# Mutating a nanobody against a peptidyl-prolyl isomerase

The target is a eukaryotic peptidyl-prolyl cis-trans isomerase.

Target sequence: MSGQTTFSAAPAITNRQYSSQEGTPGPISYDFSNPIVFFDVNLGSQPMGRIKVQLFKDKLPRTAENFRQFCTGEYKVNGIPQGYKGCKFHRIIKDFMIQGGDFLRHNGTGSASIYGTTTFADESFEFPHEPFSVSMANSGPNTNGCQFFICCTSLPHLDRKHVVFGRVVEGFDVVRKIEHVPTDDNDKPYPFEVTIVECGEM

Starting nanobody, numbered sequentially along the chain: QLQLVESGGGLVQAGGSLRLSCTASGSTSAMGWFRQGPGKEREFVAYIDVSDGNTYYADSVKGRFTISRDNAKNTLYLQMNSLKSEDTAVYYCAAFYWRGGNEYPVWGKGTRVTVSS

The two are predicted to dock like this:
Amino acid sequence: MSGQTTFSAAPAITNRQYSSQEGTPGPISYDFSNPIVFFDVNLGSQPMGRIKVQLFKDKLPRTAENFRQFCTGEYKVNGIPQGYKGCKFHRIIKDFMIQGGDFLRHNGTGSASIYGTTTFADESFEFPHEPFSVSMANSGPNTNGCQFFICCTSLPHLDRKHVVFGRVVEGFDVVRKIEHVPTDDNDKPYPFEVTIVECGEM
Amino acid sequence: QLQLVESGGGLVQAGGSLRLSCTASGSTSAMGWFRQGPGKEREFVAYIDVSDGNTYYADSVKGRFTISRDNAKNTLYLQMNSLKSEDTAVYYCAAFYWRGGNEYPVWGKGTRVTVSS
Repeated sequence: MSGQTTFSAAPAITNRQYSSQEGTPGPISYDFSNPIVFFDVNLGSQPMGRIKVQLFKDKLPRTAENFRQFCTGEYKVNGIPQGYKGCKFHRIIKDFMIQGGDFLRHNGTGSASIYGTTTFADESFEFPHEPFSVSMANSGPNTNGCQFFICCTSLPHLDRKHVVFGRVVEGFDVVRKIEHVPTDDNDKPYPFEVTIVECGEM
Repeated sequence: QLQLVESGGGLVQAGGSLRLSCTASGSTSAMGWFRQGPGKEREFVAYIDVSDGNTYYADSVKGRFTISRDNAKNTLYLQMNSLKSEDTAVYYCAAFYWRGGNEYPVWGKGTRVTVSS
């Protein structure tokens, strides 16, 4: 049974499993209208603008709720919100994708979920990877956590390997600005970081 | 460092056929073709997953184009039949490969296809 081991065809992230701290989610929202979340993004100290993402909660309620709570800060460890506020886009590859969401280690090795586990199962593969799709980074089957990426082009080879759970609905120009930020030899923004300085639900 | 060498572009009459080739210098997880027409953004054409051989096509080319791969030569082919003027574009070979646990894209320099009426 291959469901308990990683596959060699792992997706576009480095995964070093890092157990989430024990945390307490907020109440699970059972409103299945598709919520909109936002990121206000800086390059260093310079504002780049706001990205709005619509989450497909009607089809992927577990994946969307996990992401939503990291945007709102409803997930807490020792009473302190843990999530995307202050998190970086740590891996940026022009003509490919922009990746972030590692609020634990800020380098692509961290993983957490609101479900009391470091990872959770692939919920659905029904949505394709198109430009501006928002998808879960992982390290093989059933390894979704907190890291995500935004597609900068069509990436159909990722279909059925990564869970697409949302789409950008505003701030397409901000995504393009992030895509073209200078990076070092490891695709990390340099000399300035790209930071989510504020995030939440609309 | 993965390199892609494309060939096979040219001028062809509407209704005609052309075959594009792309040779990869190393191992890949997927290979495919994108194209960019005049004044347009780069768009997906076709992909093949190297691990399972599954193929994927844009709706605009389905039934007319066939992607295939010669594993022994690390060579990707795009057979383009029933060509139309809207197929005029620079066609880019794309590949994805693993290094240090990350997937990276690589793009070819492109080969021009012109379909005359």

Every structure and binding outcome here is a computed prediction, and none has been measured in an experiment.

## 1. E103->L

For E103->L, in the binder's CDR3 loop, the predicted verdict on binding is unfavorable. The mutation trades a negative charge for a hydrophobic side chain. Neither this variant nor the starting design can be placed reliably on the target, so no contacts explain the difference. The starting design remains the parent, the best design so far and the one that receives the next mutation.

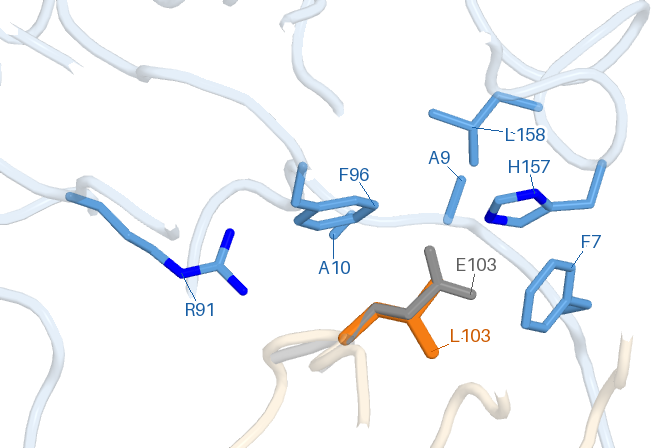
Binder mutation E103->L, with the old side chain in gray, the new one in orange, and target residues including R91, F96 and H157 in blue. Each close-up shows one of several predicted models, with close polar atoms joined by dashes; the discussion ignores those that don't recur across predictions.

## 2. Y47->R

Following Y47->R, at the start of the binder's CDR2, the target is expected to be bound less well than by the parent. An aromatic ring gives way to a long, positively charged side chain. The binder's placement is still uncertain, which leaves the cause open, and Y47 stays.

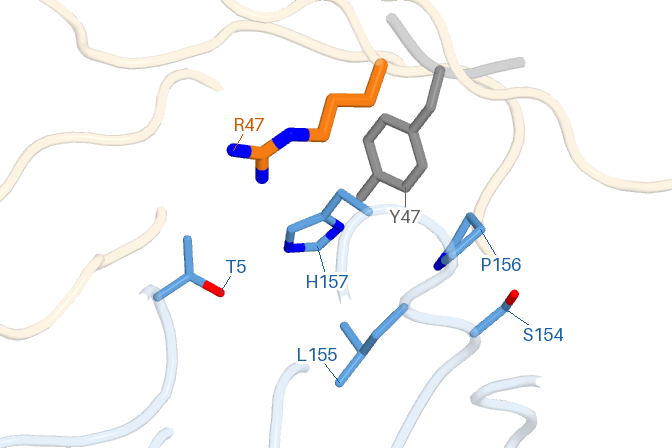
Binder mutation Y47->R, shown with target S154, L155, P156 and H157.

## 3. W98->F and G101->V

In the prediction, W98->F and G101->V, placed together in the parent's CDR3, seem favorable to binding. Unlike the parent, this variant has a position on the target clear enough to interpret. Binder V101 rests against target T14, while binder F98 makes no consistent contact.

Valine adds a small hydrophobic surface and restricts a backbone that glycine leaves flexible, and the smaller ring at 98 may change how the loop settles. Because the mutations arrive together, neither can be given the credit. Both pass into the new parent.

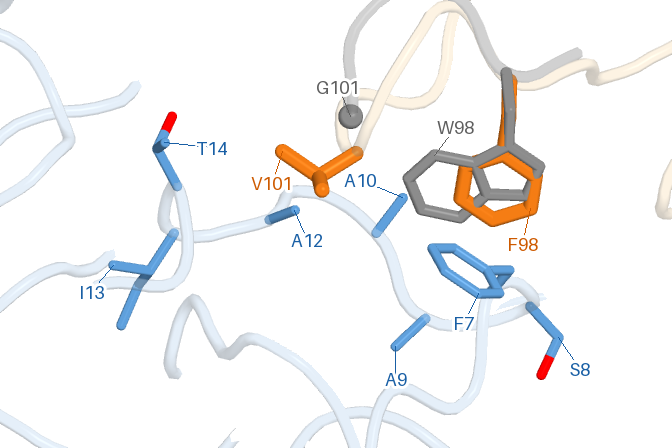
Binder mutations W98->F and G101->V, shown with target residues including F7, A10, I13 and T14.

## 4. A30->Q

Looking at A30->Q, in CDR1, the computed verdict is strongly unfavorable. In the parent, the methyl group of binder A30 lies against target H157. With glutamine there, the complex loses its well-defined arrangement. A plausible reading is that the space beside the histidine suits a small nonpolar group and cannot take a longer, polar one. The parent keeps A30.

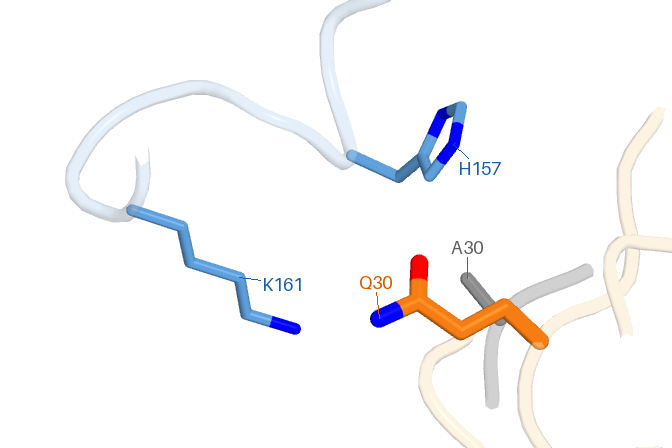
Binder mutation A30->Q, shown with target H157 and K161.

## 5. E103->I

After E103->I, the variant is predicted to bind far worse than the parent. In this parent, binder E103 makes a backbone hydrogen bond with target R91 and also hydrogen bonds to target H157. The isoleucine variant has no dependable placement. Its hydrocarbon side chain cannot form hydrogen bonds, so losing the link to the histidine is a likely cause. E103 is retained.

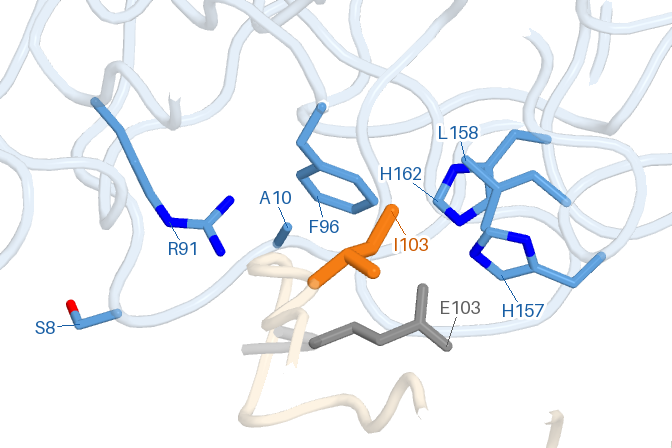
Binder mutation E103->I, shown with target R91, F96, H157 and L158.

## 6. F96->L

Introduced into the parent's CDR3, F96->L appears highly unfavorable to modelled binding. Both chains happen to have a phenylalanine at 96, and binder F96 nestles against target F96, L155 and H157. With leucine, the binder's position becomes uncertain. Leucine is also hydrophobic, which suggests that this patch needs the reach or flat face of an aromatic ring. The mutation is dropped.

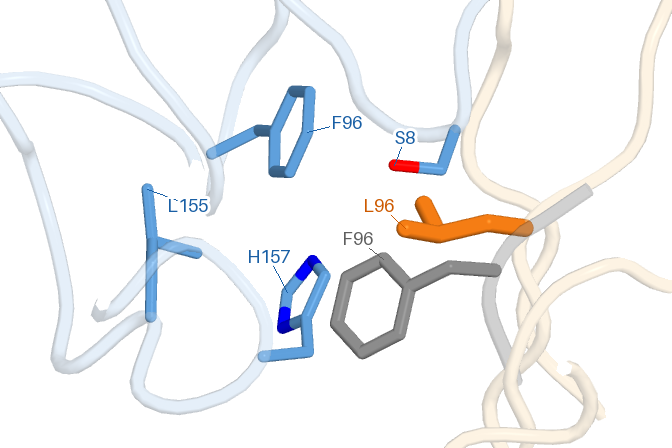
Binder mutation F96->L, shown with target F96, L155 and H157.

## 7. N102->L

For N102->L, also in CDR3, the predicted verdict is favorable. Binder N102 leans against target R91, and L102 does the same, so the contacts alone do not explain the gain. Arginine has a hydrocarbon stretch beneath its charged tip, and leucine may suit that surface better than a polar amide does. This variant becomes the parent.

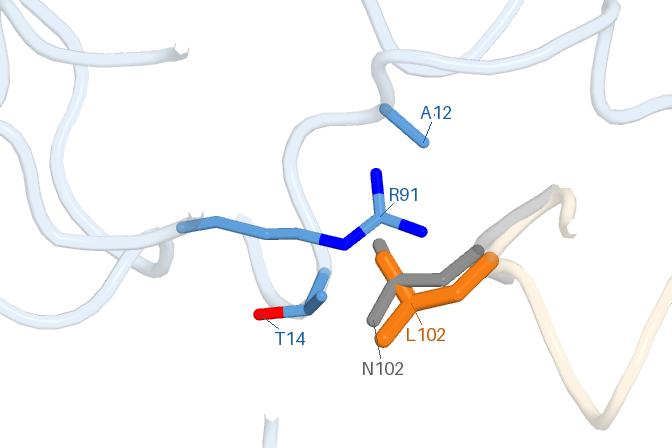
Binder mutation N102->L, shown with target A12, T14 and R91.

## 8. Y47->L

Following Y47->L, the target is expected to be bound far better than by the parent. Binder Y47 touches target P156 and H157 and hydrogen bonds to the backbone of that proline. Leucine gives up the hydrogen bond but stays in contact with both residues, and binder Y56 now meets target P156 as well.

A compact hydrophobic side chain may let this face of the nanobody fit more closely around the proline ring. That would also agree with the poorer result for the long, charged arginine, although it was tried in an earlier parent. A hydrogen bond can evidently be lost in a favorable trade. L47 is carried forward.

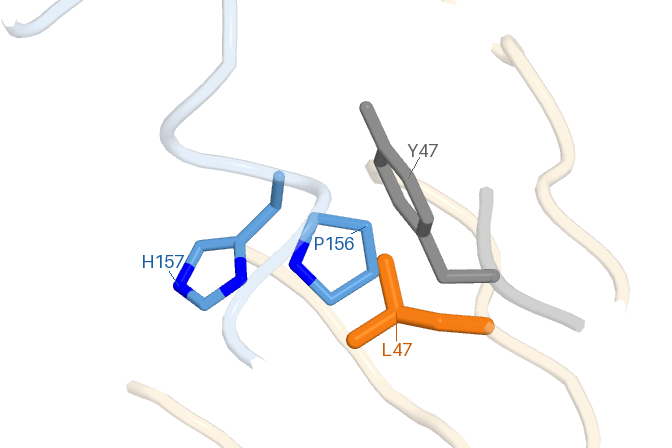
Binder mutation Y47->L, shown with target P156 and H157.

## 9. E103->D

It seems that E103->D, when placed in the parent, is very unfavorable to predicted binding. Binder E103 now lies against target F96, in addition to its backbone hydrogen bond with target R91 and its hydrogen bond to target H157. The aspartate variant cannot be positioned with confidence. Aspartate keeps the charge but is one methylene shorter, so charge alone appears insufficient without the reach. The parent is unchanged.

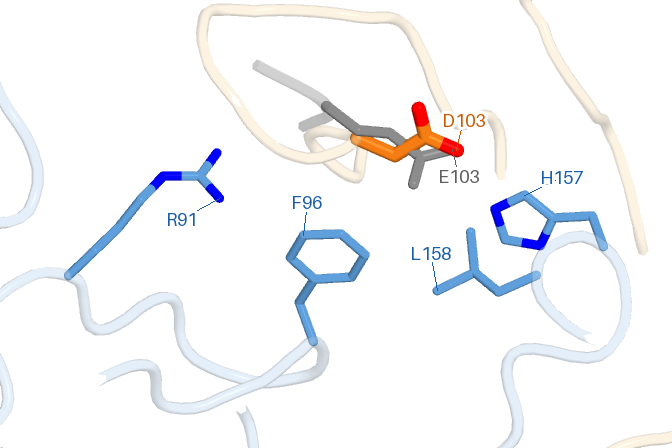
Binder mutation E103->D, overlaid on the parent's pose, with target R91, F96, H157 and L158.

## 10. E103->S

Looking at E103->S, the computed verdict is strongly unfavorable. Binder S103 preserves the backbone hydrogen bond with target R91, but loses glutamate's contact with target F96 and its hydrogen bond to target H157. This helps separate the roles of backbone and side chain: the surviving bond is not enough, and serine is probably too short to supply the rest. E103 stays.

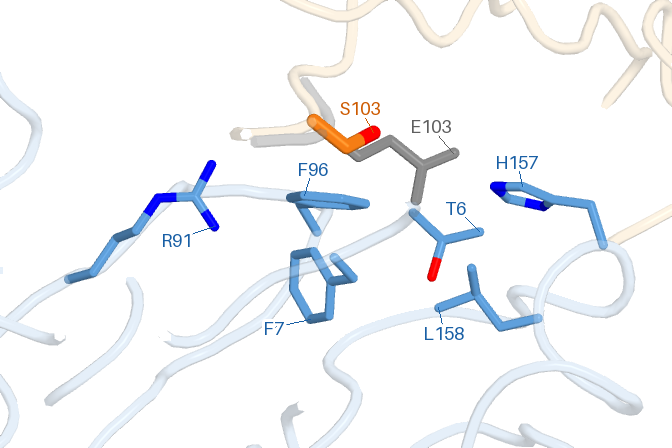
Binder mutation E103->S, shown with target R91, F96, H157 and L158.

## 11. N54->S

With N54->S, in CDR2, the variant is predicted to bind about as well as the parent. Binder N54 only grazes target R160, and so does serine. Exchanging small polar side chains at such a marginal contact probably changes little. The parent keeps N54.

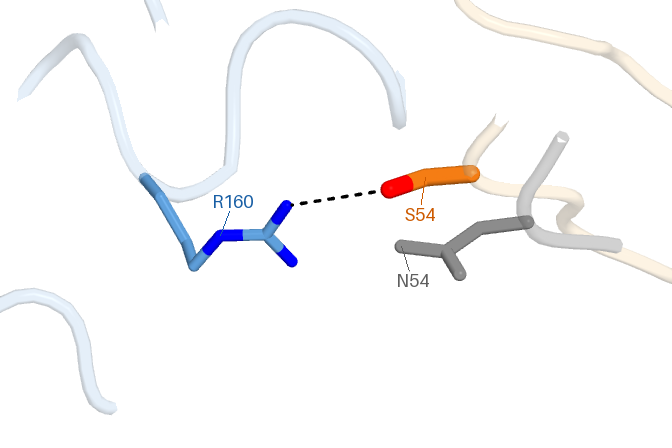
Binder mutation N54->S, shown with target R160.

## 12. E103->V

Placed in the parent, E103->V appears highly unfavorable to modelled binding. Where binder E103 engages target R91, F96 and H157, the valine variant yields no trustworthy arrangement. Valine is short, branched and nonpolar. Together with the other replacements here, it suggests that the site needs both the length of glutamate and its hydrogen-bonding tip. The mutation is not kept.

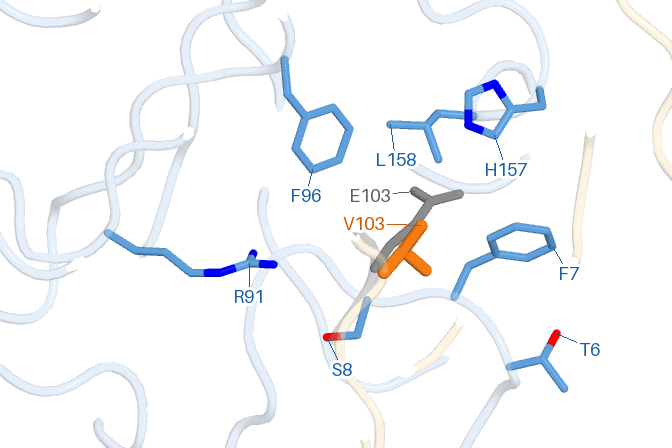
Binder mutation E103->V, shown with target R91, F96, H157 and L158.

## 13. P105->N

For P105->N, near the end of CDR3, the predicted verdict is strongly unfavorable. Binder P105 sits against the hydrophobic side chains of target I93 and F96. Asparagine still touches target F96 and gains a hydrogen bond to the backbone of target D95, but it loses target I93, and the binder shifts position.

Proline offers a nonpolar ring and a constrained backbone, either of which may help seat the loop. The new hydrogen bond apparently does not compensate, and P105 remains.

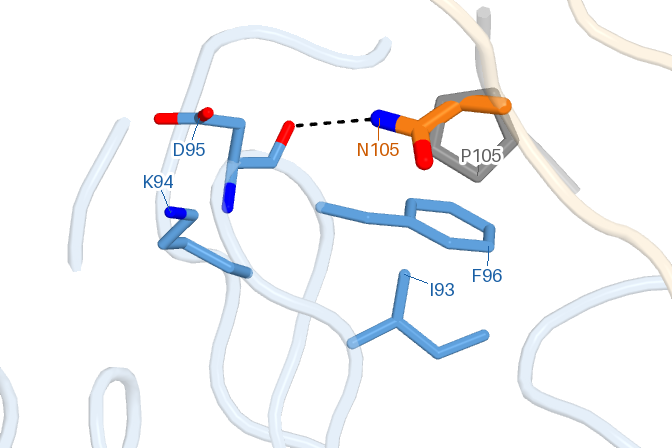
Binder mutation P105->N, shown with target I93, K94, D95 and F96.

## 14. A30->N

Following A30->N, binding is expected to be far weaker than the parent's. Binder A30 contacts target H157, whereas the asparagine variant has no reliable position on the target. Asparagine is shorter than the glutamine tried earlier, yet still larger and more polar than alanine. Crowding or a poorly accommodated amide could explain both results. The parent keeps its alanine.

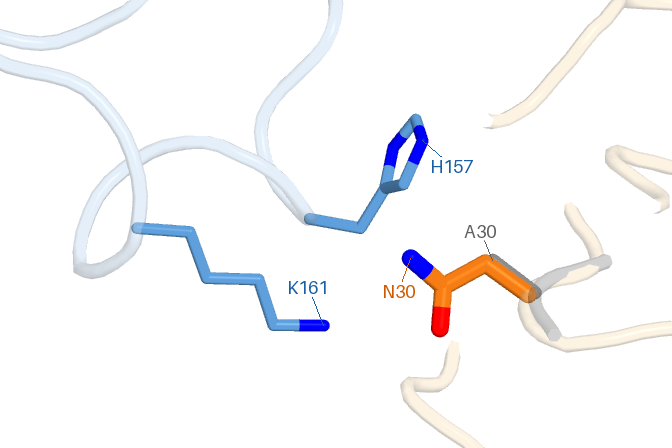
Binder mutation A30->N, overlaid on the parent's pose, with target H157 and K161.

## 15. D49->Q and P105->A

It seems that D49->Q in CDR2 and P105->A in CDR3 are together very unfavorable to predicted binding. Binder D49 forms a salt bridge with target K161, while the neutral glutamine only brushes target H157 and K161. Binder A105 keeps proline's contact with target F96 but loses target I93, and the binder moves on the target.

The changes around 105 resemble those seen with asparagine, but the lost salt bridge could matter too, and the cost cannot be divided between the mutations. Neither is carried forward.

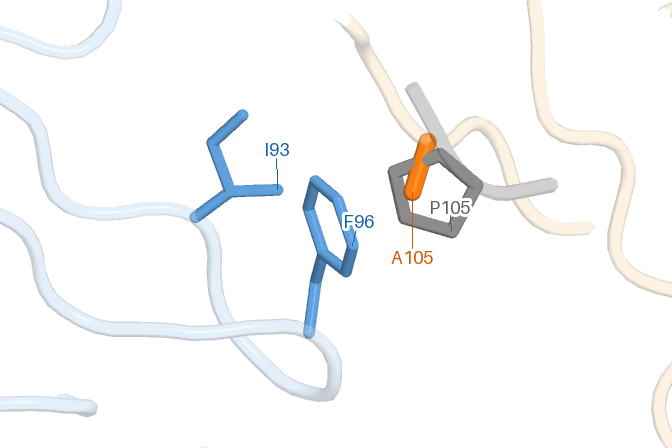
Binder mutation P105->A, shown with target I93 and F96.

## The resulting design and what the target favors

The best design is variant 8, which carries Y47->L, W98->F, G101->V and N102->L. It is predicted to bind far better than the starting nanobody, and its interface is modelled with confidence.

Final sequence: QLQLVESGGGLVQAGGSLRLSCTASGSTSAMGWFRQGPGKEREFVALIDVSDGNTYYADSVKGRFTISRDNAKNTLYLQMNSLKSEDTAVYYCAAFYFRGVLEYPVWGKGTRVTVSS

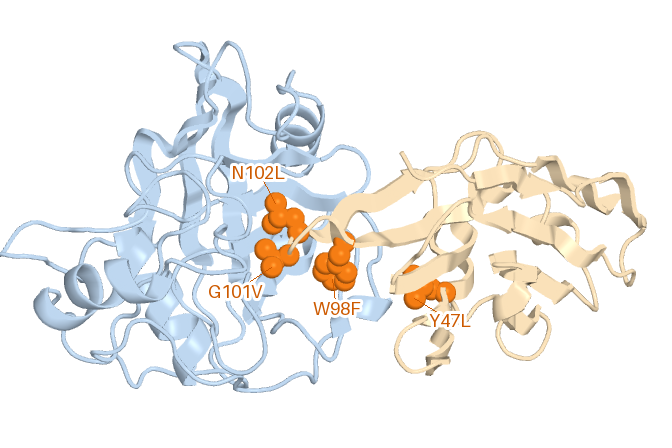
The whole final complex, with the target in pale blue, the binder in pale orange, and side chains that differ from the start as orange spheres.

The predictions favor a binder that fits closely around target F96, P156 and H157. On the binder, that means a small side chain at 30, an aromatic ring at 96, and a compact hydrophobic residue such as leucine at 47, with F44 and Y56 also meeting target P156. At binder position 103, glutamate is preferred to every replacement tried, probably because it both reaches and hydrogen bonds to target H157. Proline is favored at binder position 105, against target I93 and F96.

Around this core, leucine is preferred to asparagine at binder position 102, where it touches target R91 and, in the final model, T6. Binder F98 and V101 are supported only as a pair. Binder E41, D49 and D52 form salt bridges with target R176, K161 and R160 respectively, so acidic residues appear to suit these sites, although none is tested alone. Binder position 54 accepts either asparagine or serine.

The predictions argue against larger amides at binder position 30, arginine at 47, leucine at 96, shorter or nonpolar side chains at 103, and giving up the proline at 105, even for a new hydrogen bond.